# Side-chain changes in a minibinder against acylphosphatase

The target is acylphosphatase from Magnetococcales.

Target sequence: MTQDLLLHKRLVVVGRVQGVYYRVSTQQEAEKLGVRGWVKNRPDGAVEIEVHGSPSSVAALVAWCQHGPPGARVESVTSDDCPAVEYPDFQIIRP

Starting binder: SPEEEFKRKFEALIRIAEDLIKIFKKEGVPKKIVNVGEETFKINIEKGKEASKKGKEHRLLAIDEFRDAIRIHAEALRRRR

The two are predicted to dock like this:
């Protein structure tokens, strides 16, 4: 049944997105939406996010990612399918 | 103590950020870019002060964020030279 369908996405956020609390804000938003996965800073300056959840929750998080927290300047968000993985929560991955 | 170590690191980052802003102004970096750096560092200072009250995980994240902010703006200065 489609009600068990989850989406599994890998996002890459480009712009002025590191050092502006983007990861912390993403975690807070994911927790509100029931989205699981992780967020990390990439060495190239992008933020990489893995999101797993209902279609509506994933869509809402992706929409939020277009703007991010007030200090961010998001230039692009790309989204690709990724393998299904069950995470117990949404974590910030530190270097 | 862990709190004293955080305070030392955090205050050192504040001084580095302040010095970087002085360099931007001395080198004639456009005001728009200076203002972006100042805004970003103020956010990290405010958030770091709050993180000091919230425990180890929040303190570690605050240091990481502030270091990233400094690195990004220092790299922007290098690219303009």
């Amino acid at each position: 049944m489609t009600q068990d369908l989850l989406l599994h996405k890998r996002l890459v956020v480009v712009g002025r997105v590191q050092g502006v609390y983007y990861r912390v804000s993403t975690q807070q938003e994911a927790e509100k939406l029931g989205v699981r996965g992780w967020v990390k800073n990439r060495p190239d300056g992008a933020v990489e996010i893995e999101v797993h959840g209902s279609p509506s929750s994933v869509a809402a998080l992706v929409a939020w990612c277009q703007h991010g927290p007030p200090g961010a300047r998001v230039e692009s968000v790309t989204s690709d399918d990724c393998p299904a993985v069950e995470y117990p929560d949404f974590q910030i991955i530190r270097p | 103590s862990p709190e004293e170590e955080f305070k030392r690191k955090f205050e050192a980052l504040i001084r580095i950020a302040e010095d970087l802003i002085k360099i931007f102004k001395k080198e004639g970096v456009p005001k728009k870019i200076v203002n972006v750096g100042e805004e970003t560092f103020k956010i990290n200072i405010e958030k770091g002060k709050e993180a000091s009250k919230k425990g180890k995980e929040h303190r570690l994240l605050a240091i990481d964020e502030f270091r990233d902010a400094i690195r990004i703006h220092a790299e922007a200065l290098r690219r303009r030279r």

All structures and binding outcomes here come from computational prediction, and none has been measured in an experiment.

## Trial 1: Threonine in place of Gly48

The starting design is the first baseline. Its Gly48, in helix 2, only grazes the target's Tyr21.

Under this change, predicted binding is worse, so the baseline stays. Threonine also just brushes Tyr21, and the contacts do not explain the loss.

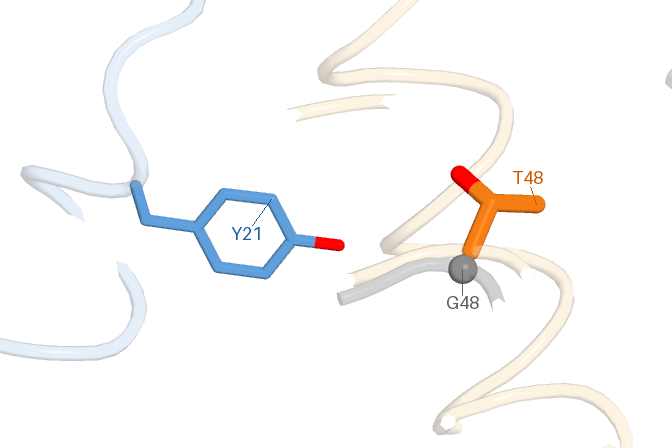
Threonine in place of Gly48 beside target Tyr21, with the old side chain gray, the new one orange and the target's residues blue. The close-ups each come from a single predicted structure, whose polar contacts are dashed; the discussion ignores those that don't recur across predictions.

## Trial 2: Alanine in place of Asp64, tyrosine in place of Ile72

Both positions lie in the binder's helix 3. Asp64 forms a salt bridge with target Arg94, and Ile72 packs against target Gln18.

If these changes are introduced, binding is expected to weaken, and neither is kept. Tyr72 lies against the target's Gln18 and Gly45 and hydrogen-bonds to its Gly15 backbone, but Ala64 makes no lasting contact. Binder Leu61 also shifts away from target Ile92 and Arg94. Losing the hold on Arg94 may outweigh the gains, though neither change is tested alone.

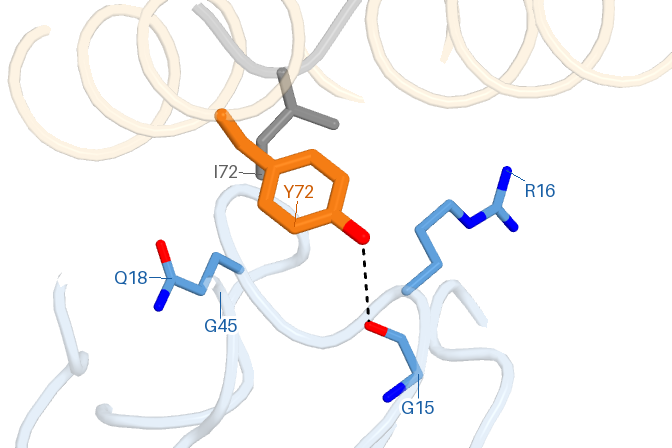
Tyrosine in place of Ile72, with target Gly15, Arg16, Gln18 and Gly45.

## Trial 3: Arginine in place of Phe6, threonine in place of Val36, methionine in place of Glu65, lysine in place of Arg79

The binder's Phe6 and Arg79 have no stable target contact, while its Val36, in helix 2, rests on target Arg16. Glu65, in helix 3, hydrogen-bonds to the target's loop backbone at Gly19, Val20 and Tyr21, packs against Tyr21 and pairs with Arg23.

This variant's predicted engagement fades sharply, and it is discarded. No reliable binding mode emerges. Methionine cannot replace a carboxylate's polar bonds, making it the leading suspect among the four changes.

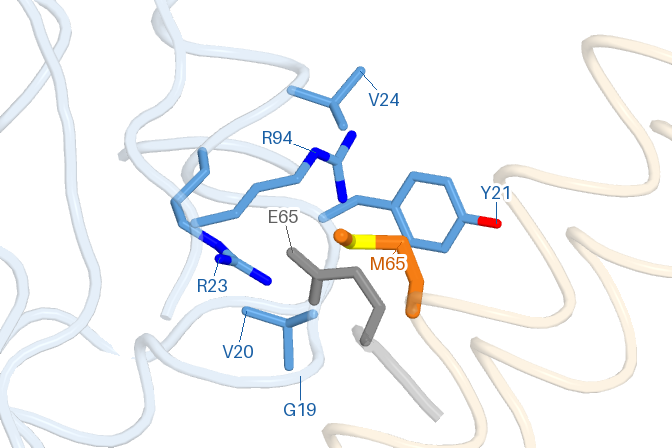
Methionine in place of Glu65, with target Gly19, Val20, Tyr21, Arg23, Val24 and Arg94.

## Trial 4: Methionine in place of Lys47

Lys47, in the binder's helix 2, lies against target Tyr21.

The variant is predicted to be affinity-enhancing and becomes the baseline. Met47 keeps that packing, and binder Glu65 now also packs against target Gly19. A flexible, uncharged side chain probably suits the aromatic ring better than one whose charged tip needs water.

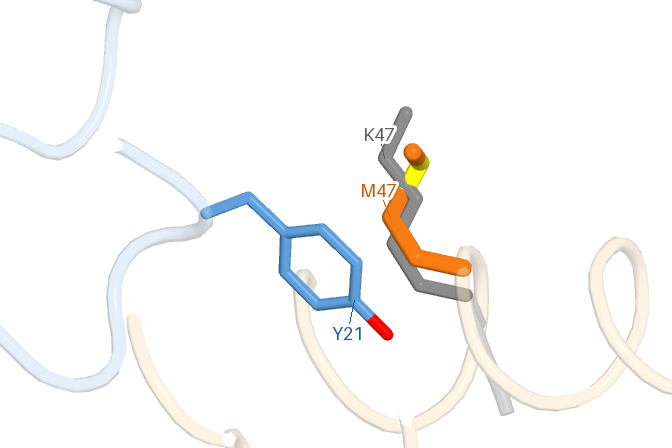
Methionine in place of Lys47, beside target Tyr21.

## Trial 5: Alanine in place of Asp19, glutamate in place of Val36

The binder's Asp19, in helix 1, has no lasting target contact. Its Val36 packs against Arg16 on a target strand.

Under these changes, modelled binding is better, and both join the baseline. Glu36 still packs against Arg16, hydrogen-bonds to it through backbone and forms a salt bridge with target Arg73, although binder Lys32 now sits near that same positive charge. An acid plausibly suits this arginine pair, but Ala19, while making no contact, may contribute too.

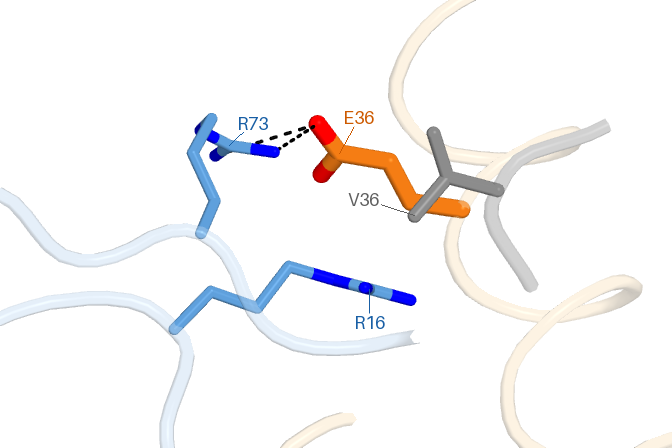
Glutamate in place of Val36, with target Arg16 and Arg73.

## Trial 6: Asparagine in place of Leu61

Leu61, in the binder's helix 3, packs against the target's Ile92 and Arg94.

If asparagine is introduced here, binding is expected to weaken greatly, so the baseline stands. Asn61 only skims target Asn41, and binder Glu36 loses its packing on Arg16 and its salt bridge to Arg73. In this background, removing leucine's nonpolar contact seems to unsettle distant parts of the interface.

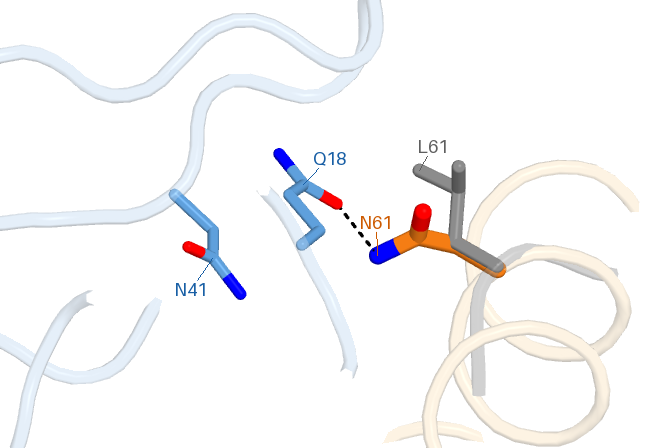
Asparagine in place of Leu61, with target Gln18 and Asn41 and the old binder laid onto the new pose.

## Trial 7: Aspartate in place of Glu65, lysine in place of Ile72

The binder's Glu65 grips the target's Gly19–Tyr21 backbone and Arg23, and its Ile72 rests on target Gln18.

The variant's predicted engagement falls steeply, and it is set aside. The model cannot place it reliably. Aspartate keeps the charge but may be too short to reach the loop, while lysine brings a positive charge toward an arginine-rich surface. Either could be responsible.

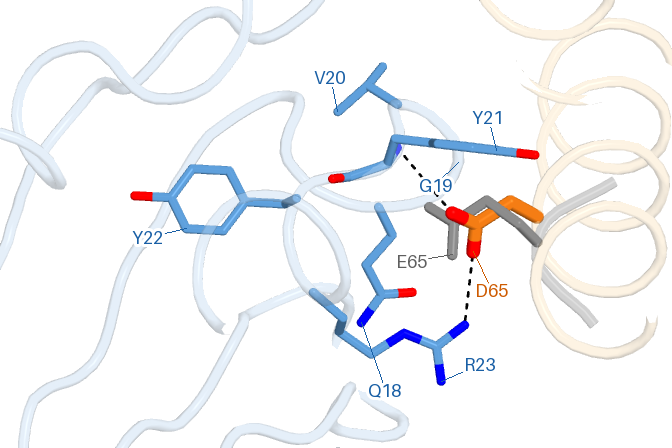
Aspartate in place of Glu65, with the target stretch from Gln18 to Arg23.

## Trial 8: Arginine in place of Glu39, asparagine in place of Leu61

Glu39, in the binder's helix 2, grazes target Gly71. Binder Leu61 lies against target Ile92 and Arg94.

The variant is predicted to be affinity-preserving, and the baseline stays. Arg39 only brushes target Pro70, but Asn61 now packs against target Val24 and hydrogen-bonds to Arg94. Comparison with trial 6 shows that the change at 39 offsets the predicted cost of asparagine, though so faint a contact does not explain how.

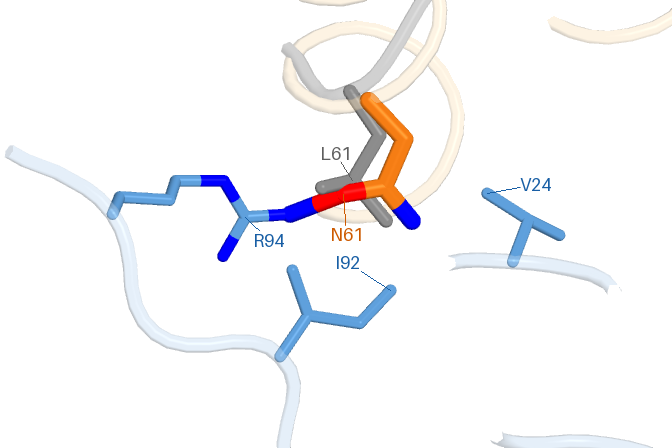
Asparagine in place of Leu61, with target Val24, Ile92 and Arg94.

## Trial 9: Serine in place of Phe24, arginine in place of Glu39, asparagine in place of Leu61, glutamate in place of Ala76

The previous pair returns with changes at the binder's Phe24 (helix 1) and Ala76 (helix 3), neither of which holds a target contact. As before, Glu39 grazes target Gly71, and Leu61 meets target Ile92 and Arg94.

Under these changes, computed binding is better, and all four enter the baseline. Arg39 hydrogen-bonds to the backbone of target Pro70, while Asn61 engages Val24 and Arg94 as in trial 8. Only Ser24 and Glu76 distinguish the two trials. Neither has a stable target contact, so one or both presumably act indirectly, perhaps through helix packing or overall charge.

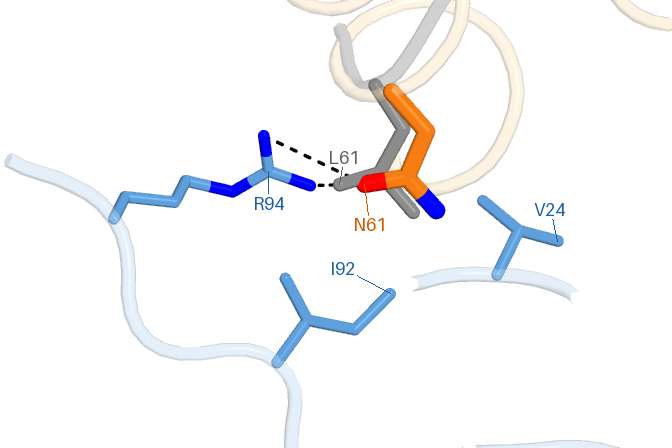
Asparagine in place of Leu61, shown among target Val24, Ile92 and Arg94.

## Trial 10: Glutamate in place of Arg39, phenylalanine in place of Leu60

The binder's Arg39 bonds to the backbone of target Pro70. Its Leu60, in helix 3, packs against target Arg94.

If both changes are introduced, binding is expected to weaken severely, and they are dropped. No dependable complex is predicted. Glutamate cannot donate arginine's hydrogen bond, and the result echoes trial 6, which also combined Glu39 with Asn61. The bulkier Phe60 may interfere as well.

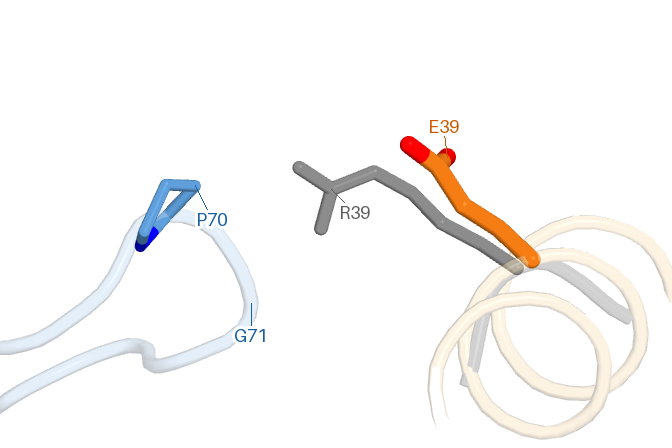
Glutamate in place of Arg39, with target Pro70 and Gly71 and the variant laid onto the earlier design's pose.

## Trial 11: Threonine in place of Glu36, leucine in place of Asn61

In the current baseline, Glu36 forms salt bridges with target Arg16 and Arg73. Binder Asn61 touches target Val24 and bonds to Arg94.

This variant's predicted engagement remains steady, so the baseline is retained. Thr36 packs against Arg16 without salt bridges, and Leu61 returns to Ile92 and Arg94. Binder Asp68 loses a salt bridge to target Arg23. Either both changes are tolerated, or restored nonpolar packing makes up for lost charge pairing.

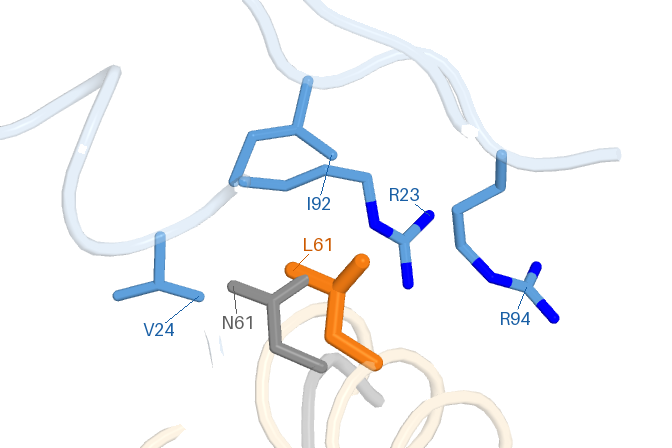
Leucine in place of Asn61, with target Arg23, Val24, Ile92 and Arg94.

## Trial 12: Alanine in place of Asn44

Asn44, in the binder's helix 2, hydrogen-bonds to the backbone of target Gly19.

The variant is predicted to be strongly affinity-lowering and is not kept. Ala44 packs against target Tyr21, but its methyl group cannot hydrogen-bond. Binder Glu65 also loses its bond to Gly19, and Arg39 its bond to Pro70. Asparagine probably holds the target loop in register for these other contacts.

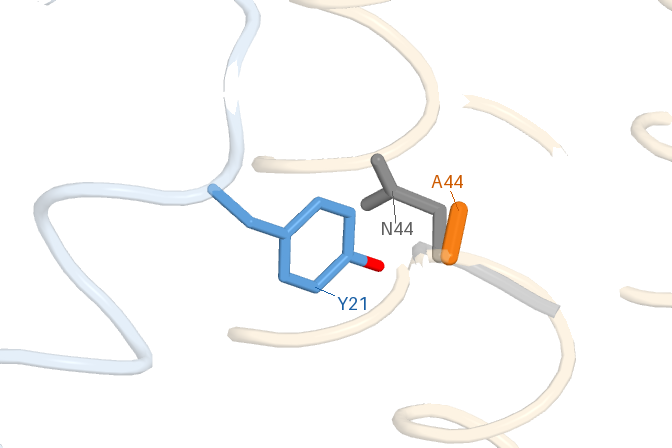
Alanine in place of Asn44, with target Tyr21 and the old binder laid onto the new pose.

## Trial 13: Lysine in place of Met47, isoleucine in place of Ala69

The binder's Met47 lies against target Tyr21, and its Ala69, in helix 3, against target Gly19.

Under these changes, predicted binding is much worse, and the baseline holds. Both new residues keep those partners, but binder Glu36 loses its salt bridge to target Arg73, and Arg39 its bond to Pro70. Lysine undoes trial 4's favorable change, and bulky isoleucine may crowd the loop. Their shares cannot be separated.

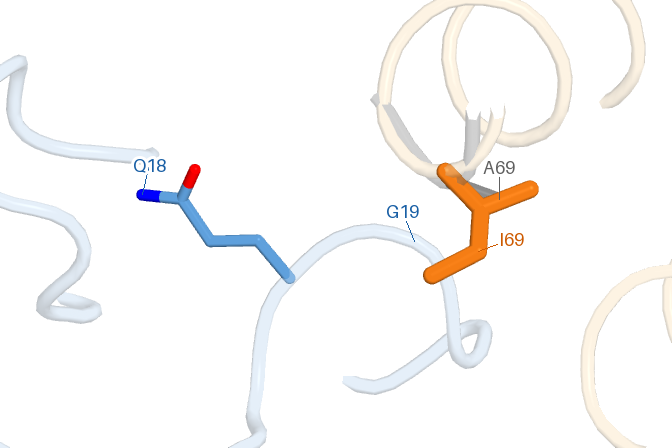
Isoleucine in place of Ala69, with target Gln18 and Gly19.

## Trial 14: Phenylalanine in place of Ala62, tyrosine in place of Glu65

Ala62, in the binder's helix 3, lightly touches target Tyr21. Nearby Glu65 binds the target's loop backbone and Arg23.

If these rings are introduced, binding is expected to weaken drastically, so neither is adopted. The model finds no convincing placement. Tyrosine removes the carboxylate, and either ring may be too large for the space beside the loop.

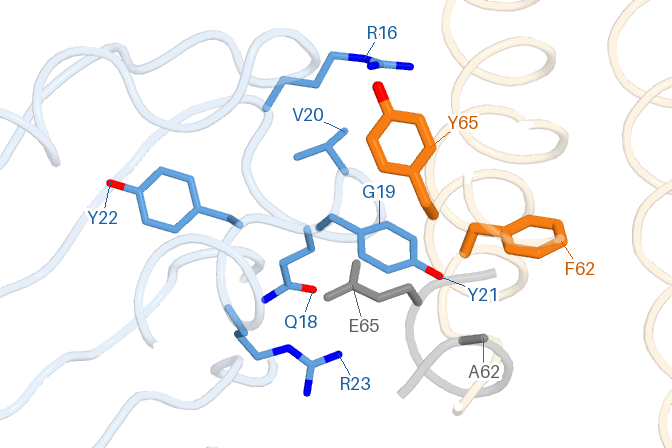
Tyrosine in place of Glu65 and phenylalanine in place of Ala62, with target Arg16 and Gln18 to Arg23 and the variant laid onto the earlier design's pose.

## Trial 15: Glutamine in place of Glu36, alanine in place of Arg39, isoleucine in place of Met47, alanine in place of Leu60

The binder's Glu36 pairs with target Arg16 and Arg73, and its Arg39 bonds to Pro70. Met47 and Leu60 pack against target Tyr21 and Arg94, respectively.

The variant's predicted engagement drops sharply, and it goes no further. Ile47 still meets Tyr21, but Gln36 and Ala39 make no lasting contact, and Ala60 hardly reaches Arg94. The losses probably add up, and no single change can be blamed.

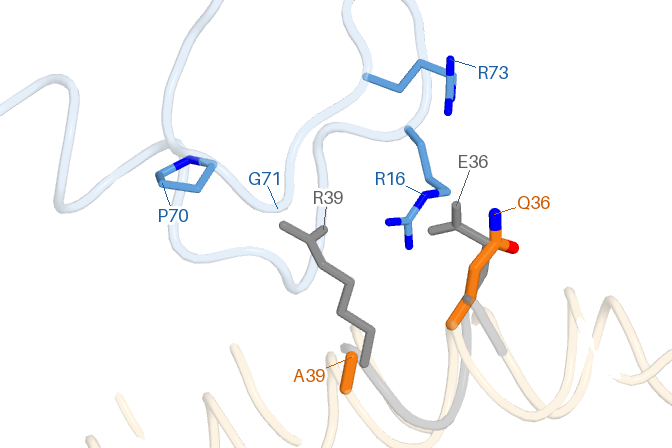
Glutamine in place of Glu36 and alanine in place of Arg39, with target Arg16, Pro70, Gly71 and Arg73.

## Trial 16: Lysine in place of Glu65

The binder's Glu65 accepts hydrogen bonds from the target's Gly19–Tyr21 backbone and pairs with Arg23.

The variant is predicted to be severely affinity-lowering and is discarded. It has no reliable binding mode. Lysine cannot accept those bonds and would repel Arg23. This isolated change supports the inference that losing glutamate also hurt the methionine, aspartate and tyrosine variants.

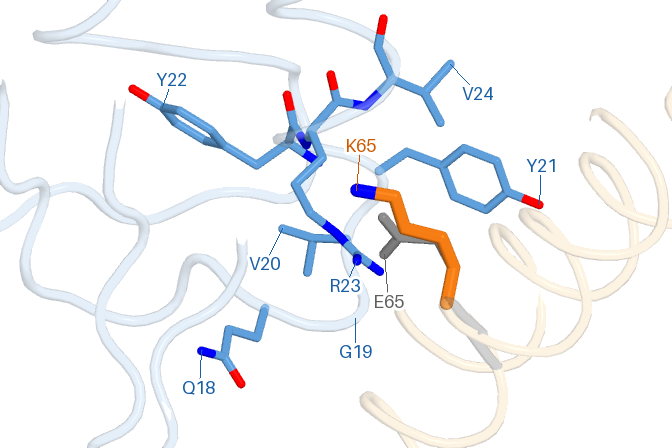
Lysine in place of Glu65, with target Gln18 to Val24 and the variant laid onto the earlier design's pose.

## Trial 17: Tyrosine in place of Asn61, serine in place of Ala62

The binder's Asn61 contacts target Val24 and Arg94, while its Ala62 brushes target Tyr21.

Under these changes, modelled binding is far worse, leaving the baseline unchanged. The binder docks differently: Tyr61 packs against Val24 without bonding to Arg94, and Ser62 grazes Arg94. The large ring may force the shift, although serine could contribute.

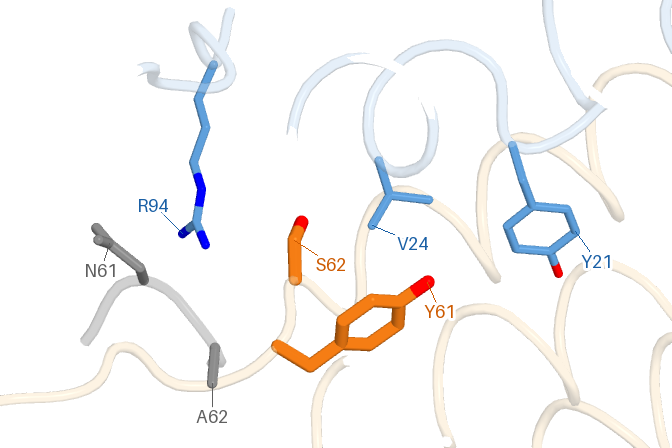
Tyrosine in place of Asn61 and serine in place of Ala62, with target Tyr21, Val24 and Arg94 and the old binder laid onto the new pose.

## Trial 18: Glutamine in place of Ala62

The binder's Ala62 makes only glancing contact with target Tyr21.

If glutamine is introduced, binding is expected to weaken greatly, so alanine stays. Gln62 also only grazes Tyr21, while binder Asn61 moves from target Val24 to Ile92. These modest shifts hardly explain so large a loss. Every replacement tried here is larger and more polar or aromatic, so space may be limited.

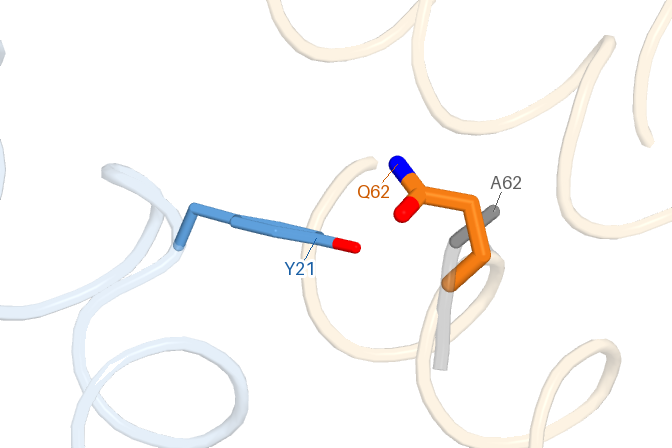
Glutamine in place of Ala62, beside target Tyr21.

## The final design

The best design is the baseline from trial 9. It carries Ala19, Ser24, Glu36, Arg39, Met47, Asn61 and Glu76, and is predicted to bind far better than the start, with a confidently modelled interface.

Final binder: SPEEEFKRKFEALIRIAEALIKISKKEGVPKKIVNEGERTFKINIEMGKEASKKGKEHRLNAIDEFRDAIRIHAEELRRRR

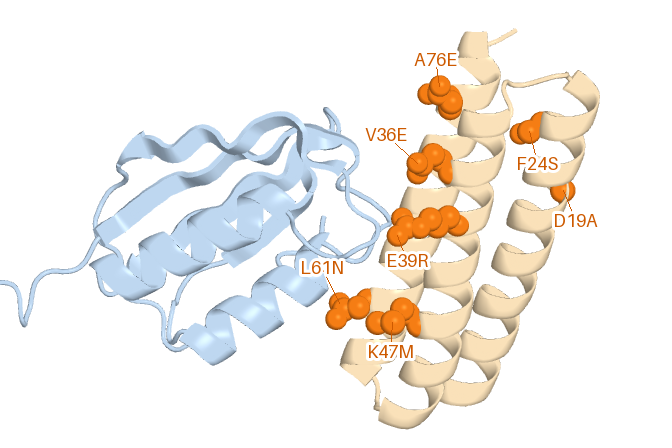
The whole final complex, with the target pale blue, the binder pale orange and the side chains that differ from the start as orange spheres.

## What this target wants from a binder

Above all, the predictions favor polar partners for the backbone of the target's Gly19–Tyr21 loop: glutamate at binder position 65, which also pairs with target Arg23, and asparagine at 44. Around them, they favor methionine over lysine at 47, against target Tyr21, and alanine at 62 and probably 69.

Acidic binder residues meet the target's arginines: Glu36 with Arg16 and Arg73, Asp64 with Arg94, and Asp68 with Arg23. None is tested alone, and threonine at 36 is tolerated alongside Leu61. The binder's Leu60 packs against target Arg94, its Thr40 bonds to Arg16, and its Arg71 and Ile72 hold Gln18.

Position 61 depends on context. Leucine packs against target Ile92 and Arg94, whereas asparagine fares well only in designs with Arg39, which can reach the target's Pro70 backbone.

The predictions disfavor replacing Glu65 or Asn44, combining Asn61 with Glu39, putting threonine at 48, and adding bulk at 62. Variants with larger residues at 60, 61, 69 or 72 also fare worse, though always alongside other changes.